Student: How does a small helical binder grip a surface where greasy and charged side chains lie together? The target is a GrpB family protein from Photobacterium.

Target sequence: MSEKGKRIIEVVDYDPYWPEQFQVEAKNIKQQIKPLSIKLYHIGSTSVPGLAAKPTIDILAEVSDMNSFVQVAHKLAAADYVAKGENGISGRRYFEKGGVRHICHLHVFERGNSHIYRHLCFRDYLIAHPDIASEYGLLKKRNAKSCNNNIDAYCQDKNDFVKNIESLAIKWGMKVNV

Starting minibinder: QESPSEAYRRREREIYRMVREEIERNGPPSPRAAMRLLGRVLQEPPDDDETAEIFFAALAALA

Tutor: It has to cover the nonpolar groups while supplying partners for polar ones that lose their water. Here the binder's second helix lies against the target's E135, Y136 and L139, its third against F122, and its first reaches I89 and R118. Binder D49 pairs with target K140, and binder E53 hydrogen-bonds to target H119. All structures and changes in binding here are computed, not measured.

Student: What does Y8F/A57T/A60V do?

Tutor: This mutant ranks better and becomes the parent. In the first helix, F8 gives up the tyrosine's hydrogen bond to target R118 but rests against I89, H115 and R118. In the third, T57 reaches target Y117 and V60 reaches C121 and Y125, where the alanines made little contact. The binder shifts, and its E53 replaces its E12 as the salt-bridge partner of R118. Wider nonpolar coverage may help, but no single edit can take the credit.

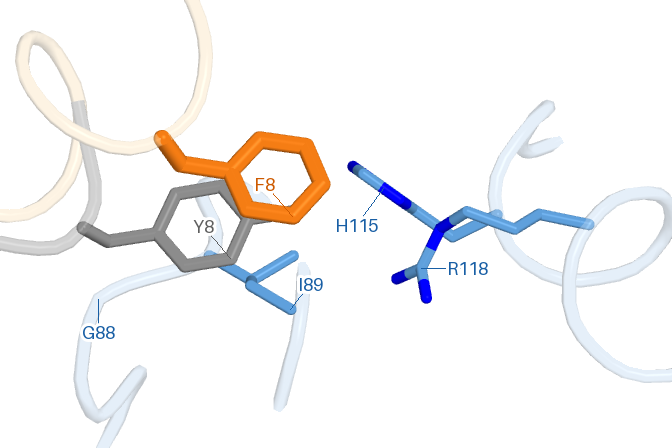
Y8F by target G88, I89, H115 and R118, with the old side chain gray, the new one orange and target residues blue. These views use one predicted model apiece and draw its polar contacts as dashes; some don't hold up in repeat predictions, and the text doesn't count them.

Student: And Q43F/F56M?

Tutor: It ranks far worse than the parent. Binder F56, in the third helix, sits among target F122, Y125, L126 and I132; methionine loses I132 as the pose moves. F43 only grazes target Y154 and V162. A flexible chain may fill that hydrophobic patch less well than a ring, though either edit could be responsible.

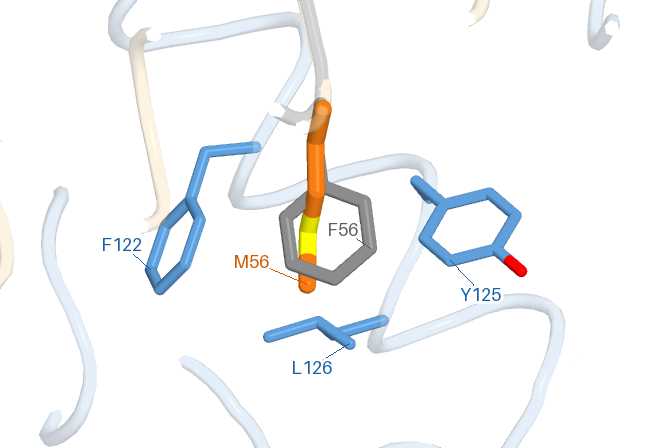
F56M near target F122, Y125 and L126, with the old binder superposed on the new pose.

Student: What about E44F/E50R?

Tutor: Far worse, with no reliable placement of the binder. In the parent, E44 has no lasting target contact and E50 only brushes target I89 and R118. Removing these acids and adding an arginine may be unfavorable near the positive R118.

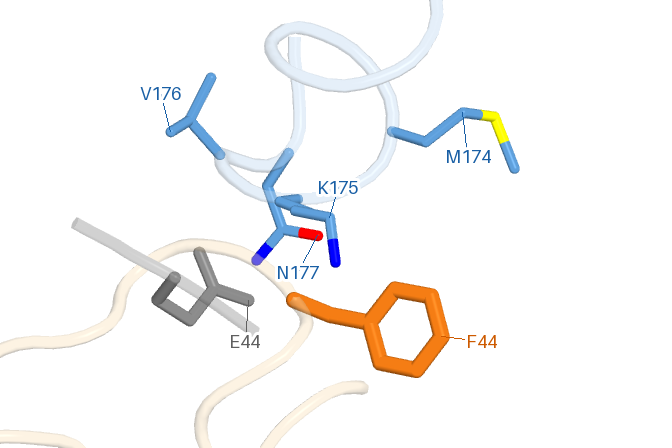
E44F overlaid on the earlier pose, near target M174, K175, V176 and N177.

Student: How does G39E/P46A fare?

Tutor: It ranks better, so both edits carry forward. In the second helix, E39 leans on target L139, which glycine hardly reached, and forms a salt bridge with R142. Glutamate also generally suits a helix better than glycine. In the loop, A46 loses the proline's contact with target N143. The gain plausibly comes from E39, but it isn't isolated.

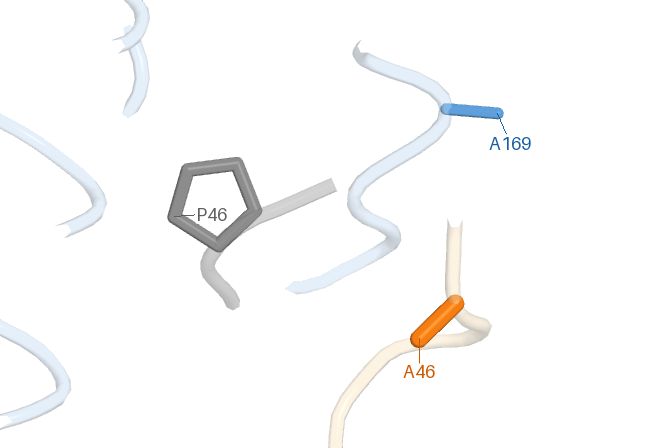
P46A and target A169, with the old binder superposed on the new pose.

Student: What happens with M35K/P45I?

Tutor: The mutant ranks far worse. Binder M35 spreads over target E135, Y136 and L139, whereas lysine keeps only E135, without a salt bridge. Neither residue at binder position 45 touches the target steadily. The pose shifts, and binder L42 leaves L139. A charged tip probably suits this largely nonpolar spot poorly.

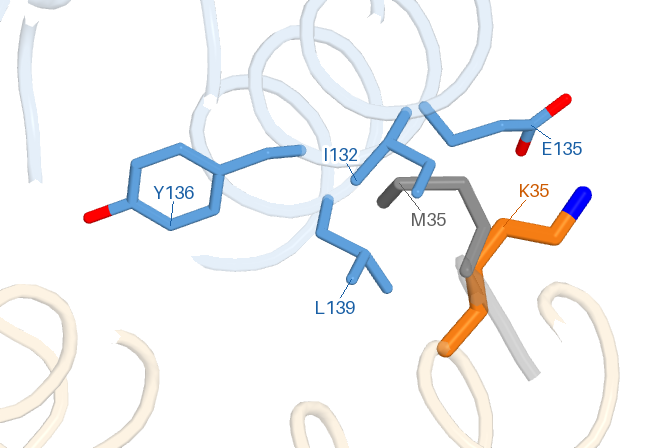
M35K beside target I132, E135, Y136 and L139.

Student: And E53K alone?

Tutor: That ranks far worse. In the third helix, lysine still lies against target R118, H119 and F122 and hydrogen-bonds to H119, but the salt bridge with R118 becomes a meeting of like charges. Binder E50 pairs with R118 instead, evidently without compensating. The sign of the charge appears to matter here.

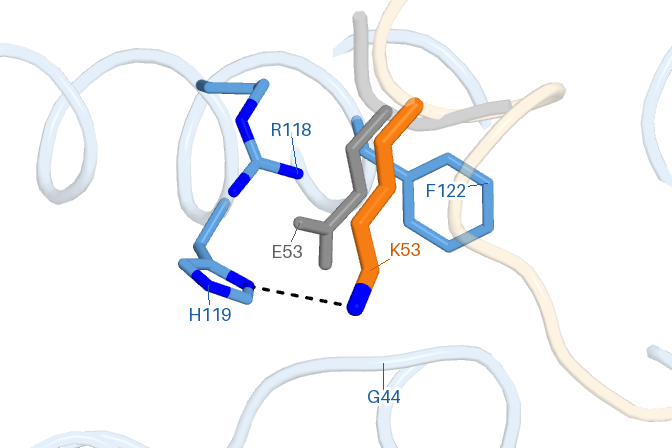
E53K with target G44, R118, H119 and F122.

Student: What comes of S5L/M35W/I54D?

Tutor: It ranks far worse, and no dependable pose emerges. The parent's S5 just skims target G88 and S90, and its I54 skims R118. Tryptophan may be too bulky for M35's place against target Y136, and aspartate may weaken the third helix, but these possibilities can't be separated.

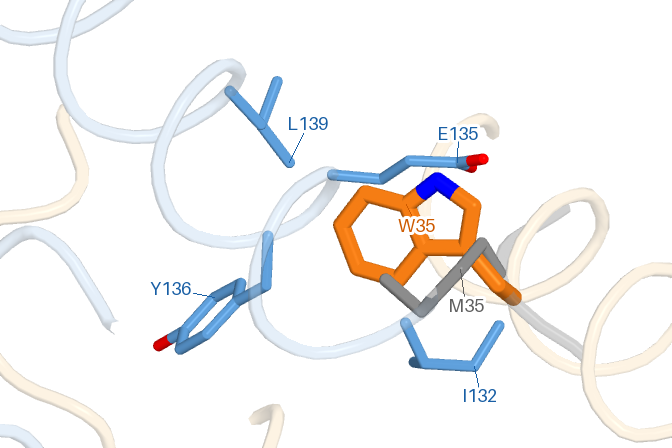
M35W near target I132, E135, Y136 and L139.

Student: Does T57V change anything?

Tutor: Yes, it ranks worse. Valine is about threonine's size, keeps target Y117 and C121, and adds R118, so the contacts don't explain the drop. Perhaps a hydroxyl is more comfortable than a methyl beside that charged arginine.

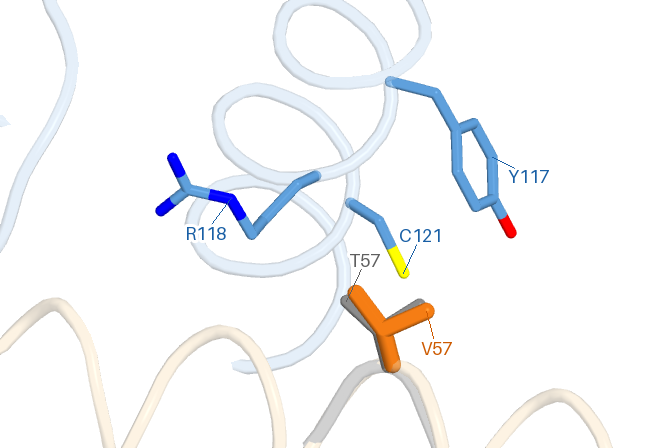
T57V by target Y117, R118 and C121, with the old binder superposed on the new pose.

Student: How about F56W?

Tutor: The parent stays, as this ranks worse. Tryptophan retains target F122, Y125, L126 and I132 and reaches Y136 too. The larger ring may fit less comfortably; touching more residues need not mean better packing.

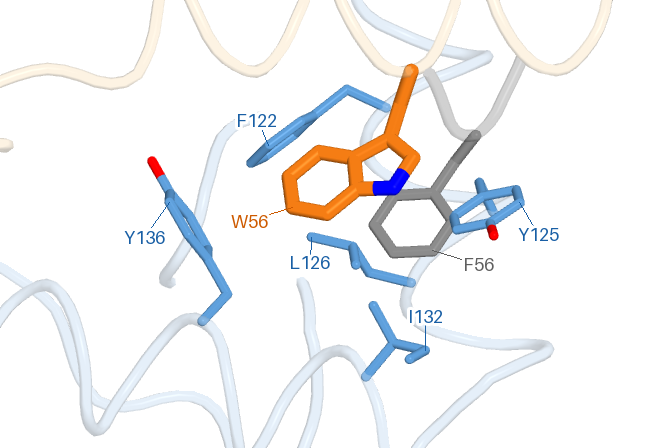
F56W among target F122, Y125, L126, I132 and Y136.

Student: And F8Q/D48E/T57I?

Tutor: Far worse, and the binder's position is uncertain. Glutamine removes the ring that rested on target I89, H115 and R118, while isoleucine replaces the small polar residue by Y117 and C121. Binder D48, in the loop, has no stable contact to lose. Isoleucine may share valine's drawback, though its part is unknown.

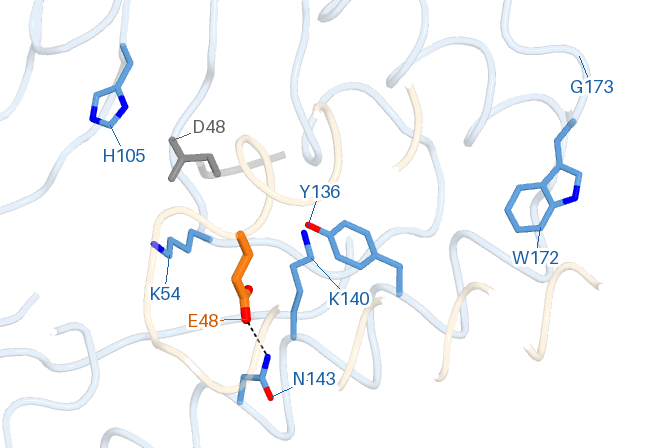
D48E with target K54, H105, Y136, K140, N143, W172 and G173.

Student: What does A52D do?

Tutor: It ranks worse. In the third helix, alanine nestles against target Y136, and aspartate adds a hydrogen bond to it. But the binder moves, its D49 loses hydrogen bonds to Y136 and the S45 backbone, and its L42 leaves L139. The new acid seems to compete with an existing polar anchor.

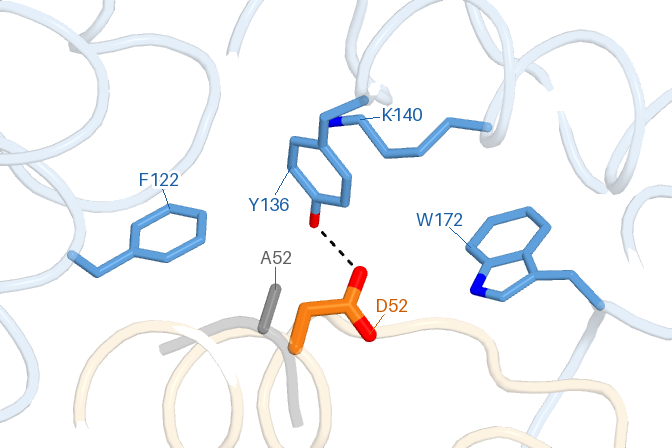
A52D near target F122, Y136, K140 and W172.

Student: What about P31Y/A46L?

Tutor: This pair ranks far worse. In the second helix, Y31 extends the proline's contact with target I132 to D131 and E135, and in the loop L46 reaches target I9 and N143. Added contacts don't account for the loss, though the shifted pose suggests that the extra bulk may unseat the binder.

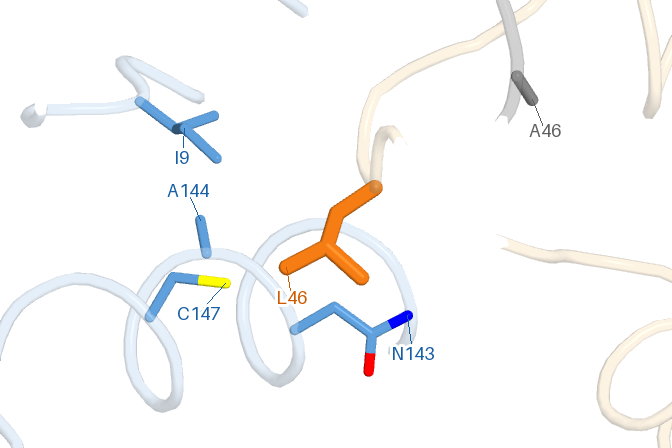
A46L near target I9, N143, A144 and C147, with the old binder superposed on the new pose.

Student: And A34L?

Tutor: It ranks better and is the new parent. Alanine, in the second helix, made no steady contact, and leucine lightly touches target Y125 and I132. Binder L59 also settles against Y125, and binder P45 against C147. Leucine may fill out the edge of the hydrophobic patch around binder F56.

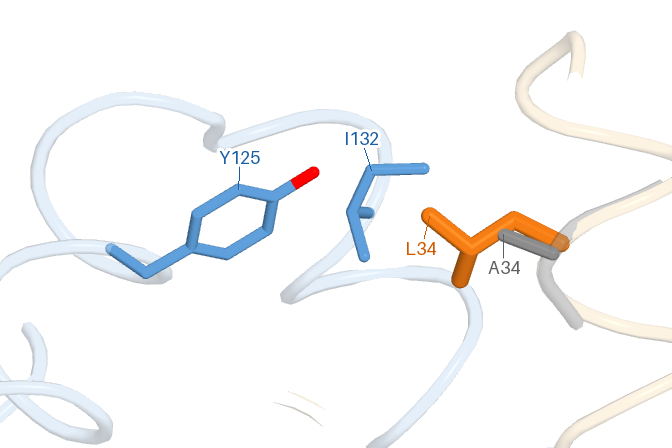
A34L by target Y125 and I132, with the old binder superposed on the new pose.

Student: How does E44R fare?

Tutor: It ranks far worse, without a trustworthy pose. The glutamate has no steady target partner, so contacts offer no explanation. Both mutants that replace it lose their pose, hinting at a role in overall charge or in the binder's own structure.

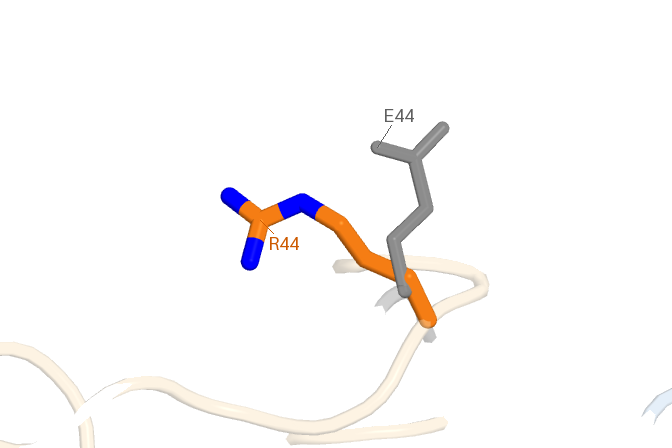
E44R overlaid on the earlier pose, with no target residue close enough to draw.

Student: What happens with F8Y/R17E/A52L?

Tutor: The ranking is far worse, and the complex can't be modelled with confidence. Y8 restores a hydroxyl by target R118, E17 reverses a charge that has no steady target contact, and L52 adds bulk against target Y136. Crowding there would fit the A52D result, but the cause is unresolved.

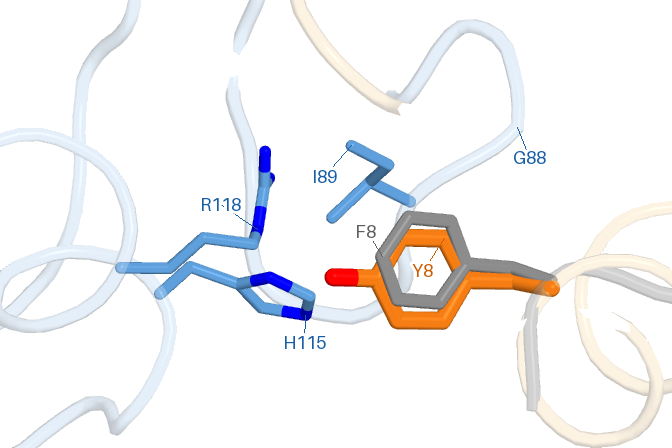
F8Y overlaid on the earlier pose, near target G88, I89, H115 and R118.

Student: And P45I by itself?

Tutor: It ranks better and joins the parent. At the end of the second helix, isoleucine drops the proline's contact with target C147 and makes no steady one of its own. Nearby, binder D47 trades a salt bridge with target K54 for a hydrogen bond to N143, and binder M35 gains I132, while some other contacts lapse. The benefit is probably indirect, through backbone adjustment. This casts suspicion on M35K in the earlier pair, although the parent has since changed.

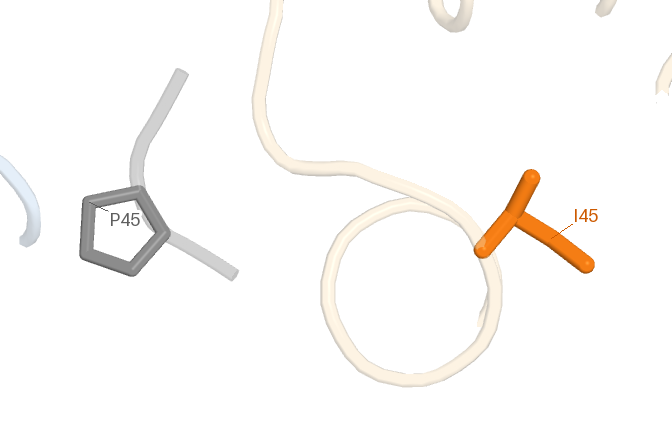
P45I, with the old binder superposed on the new pose and no target residue close enough to draw.

Student: What does S5Y/F56Y give?

Tutor: A mutant that ranks worse. In the first helix, Y5 hydrogen-bonds to target E86 and covers G88, I89 and S90, well beyond serine's reach. Y56 keeps phenylalanine's neighbors, but binder M35 loses target I132 and binder D47 loses its bond to N143. A hydroxyl in the hydrophobic patch may be costly, though neither edit is tested alone.

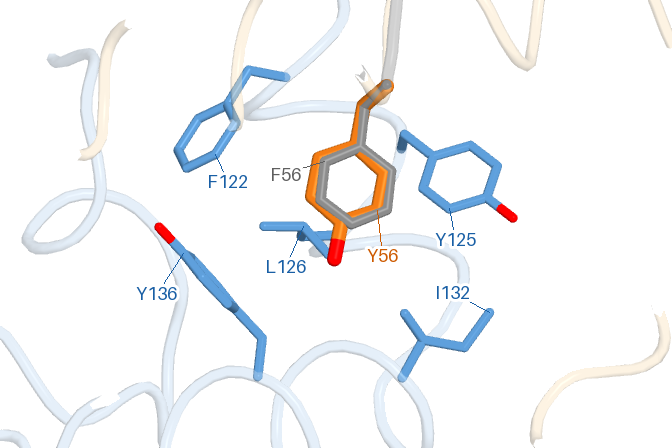
F56Y among target F122, Y125, L126, I132 and Y136, with the old binder superposed on the new pose.

Student: Which design is best overall?

Tutor: The one carrying Y8F/A34L/G39E/P45I/P46A/A57T/A60V. It ranks far better than the start, with a confidently predicted interface.

Final sequence: QESPSEAFRRREREIYRMVREEIERNGPPSPRALMRLLERVLQEIADDDETAEIFFTALVALA

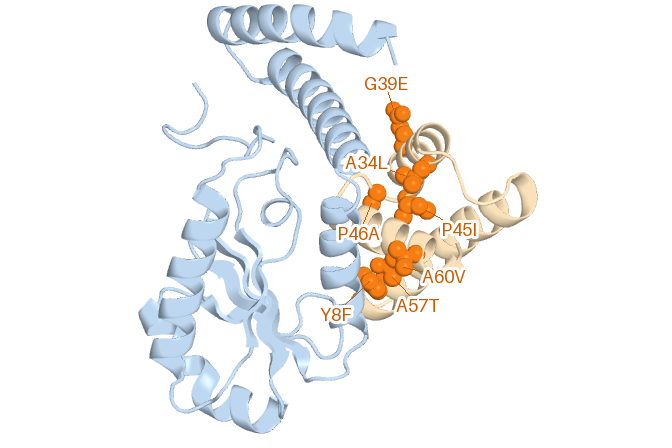
The whole final complex, with the target pale blue, the binder pale orange and side chains that differ from the start as orange spheres.

Student: So what does this target want from a binder?

Tutor: The predictions favor a closely fitted nonpolar core. Binder F56 sits among target F122, Y125, L126 and I132, flanked by aliphatic L34, L59 and V60. Binder M35, L38 and L42 cover the target's I132, Y136 and L139, while F8 rests on I89, H115 and R118.

They also favor well-placed acids: binder E53 for target R118 and H119, D49 for S45, Y136 and K140, and D47 for N143. Binder E39 lies on L139, though its salt bridge is absent from the final model. Alanine suits binder position 52, threonine beats valine at 57, and isoleucine beats proline at 45.

They disfavor positive charge at binder positions 44 and 53, aspartate at 52 and tryptophan at 56. Combined edits also caution, less firmly, against replacing M35 or F8. Extra contacts alone are a poor guide, especially when they displace existing ones.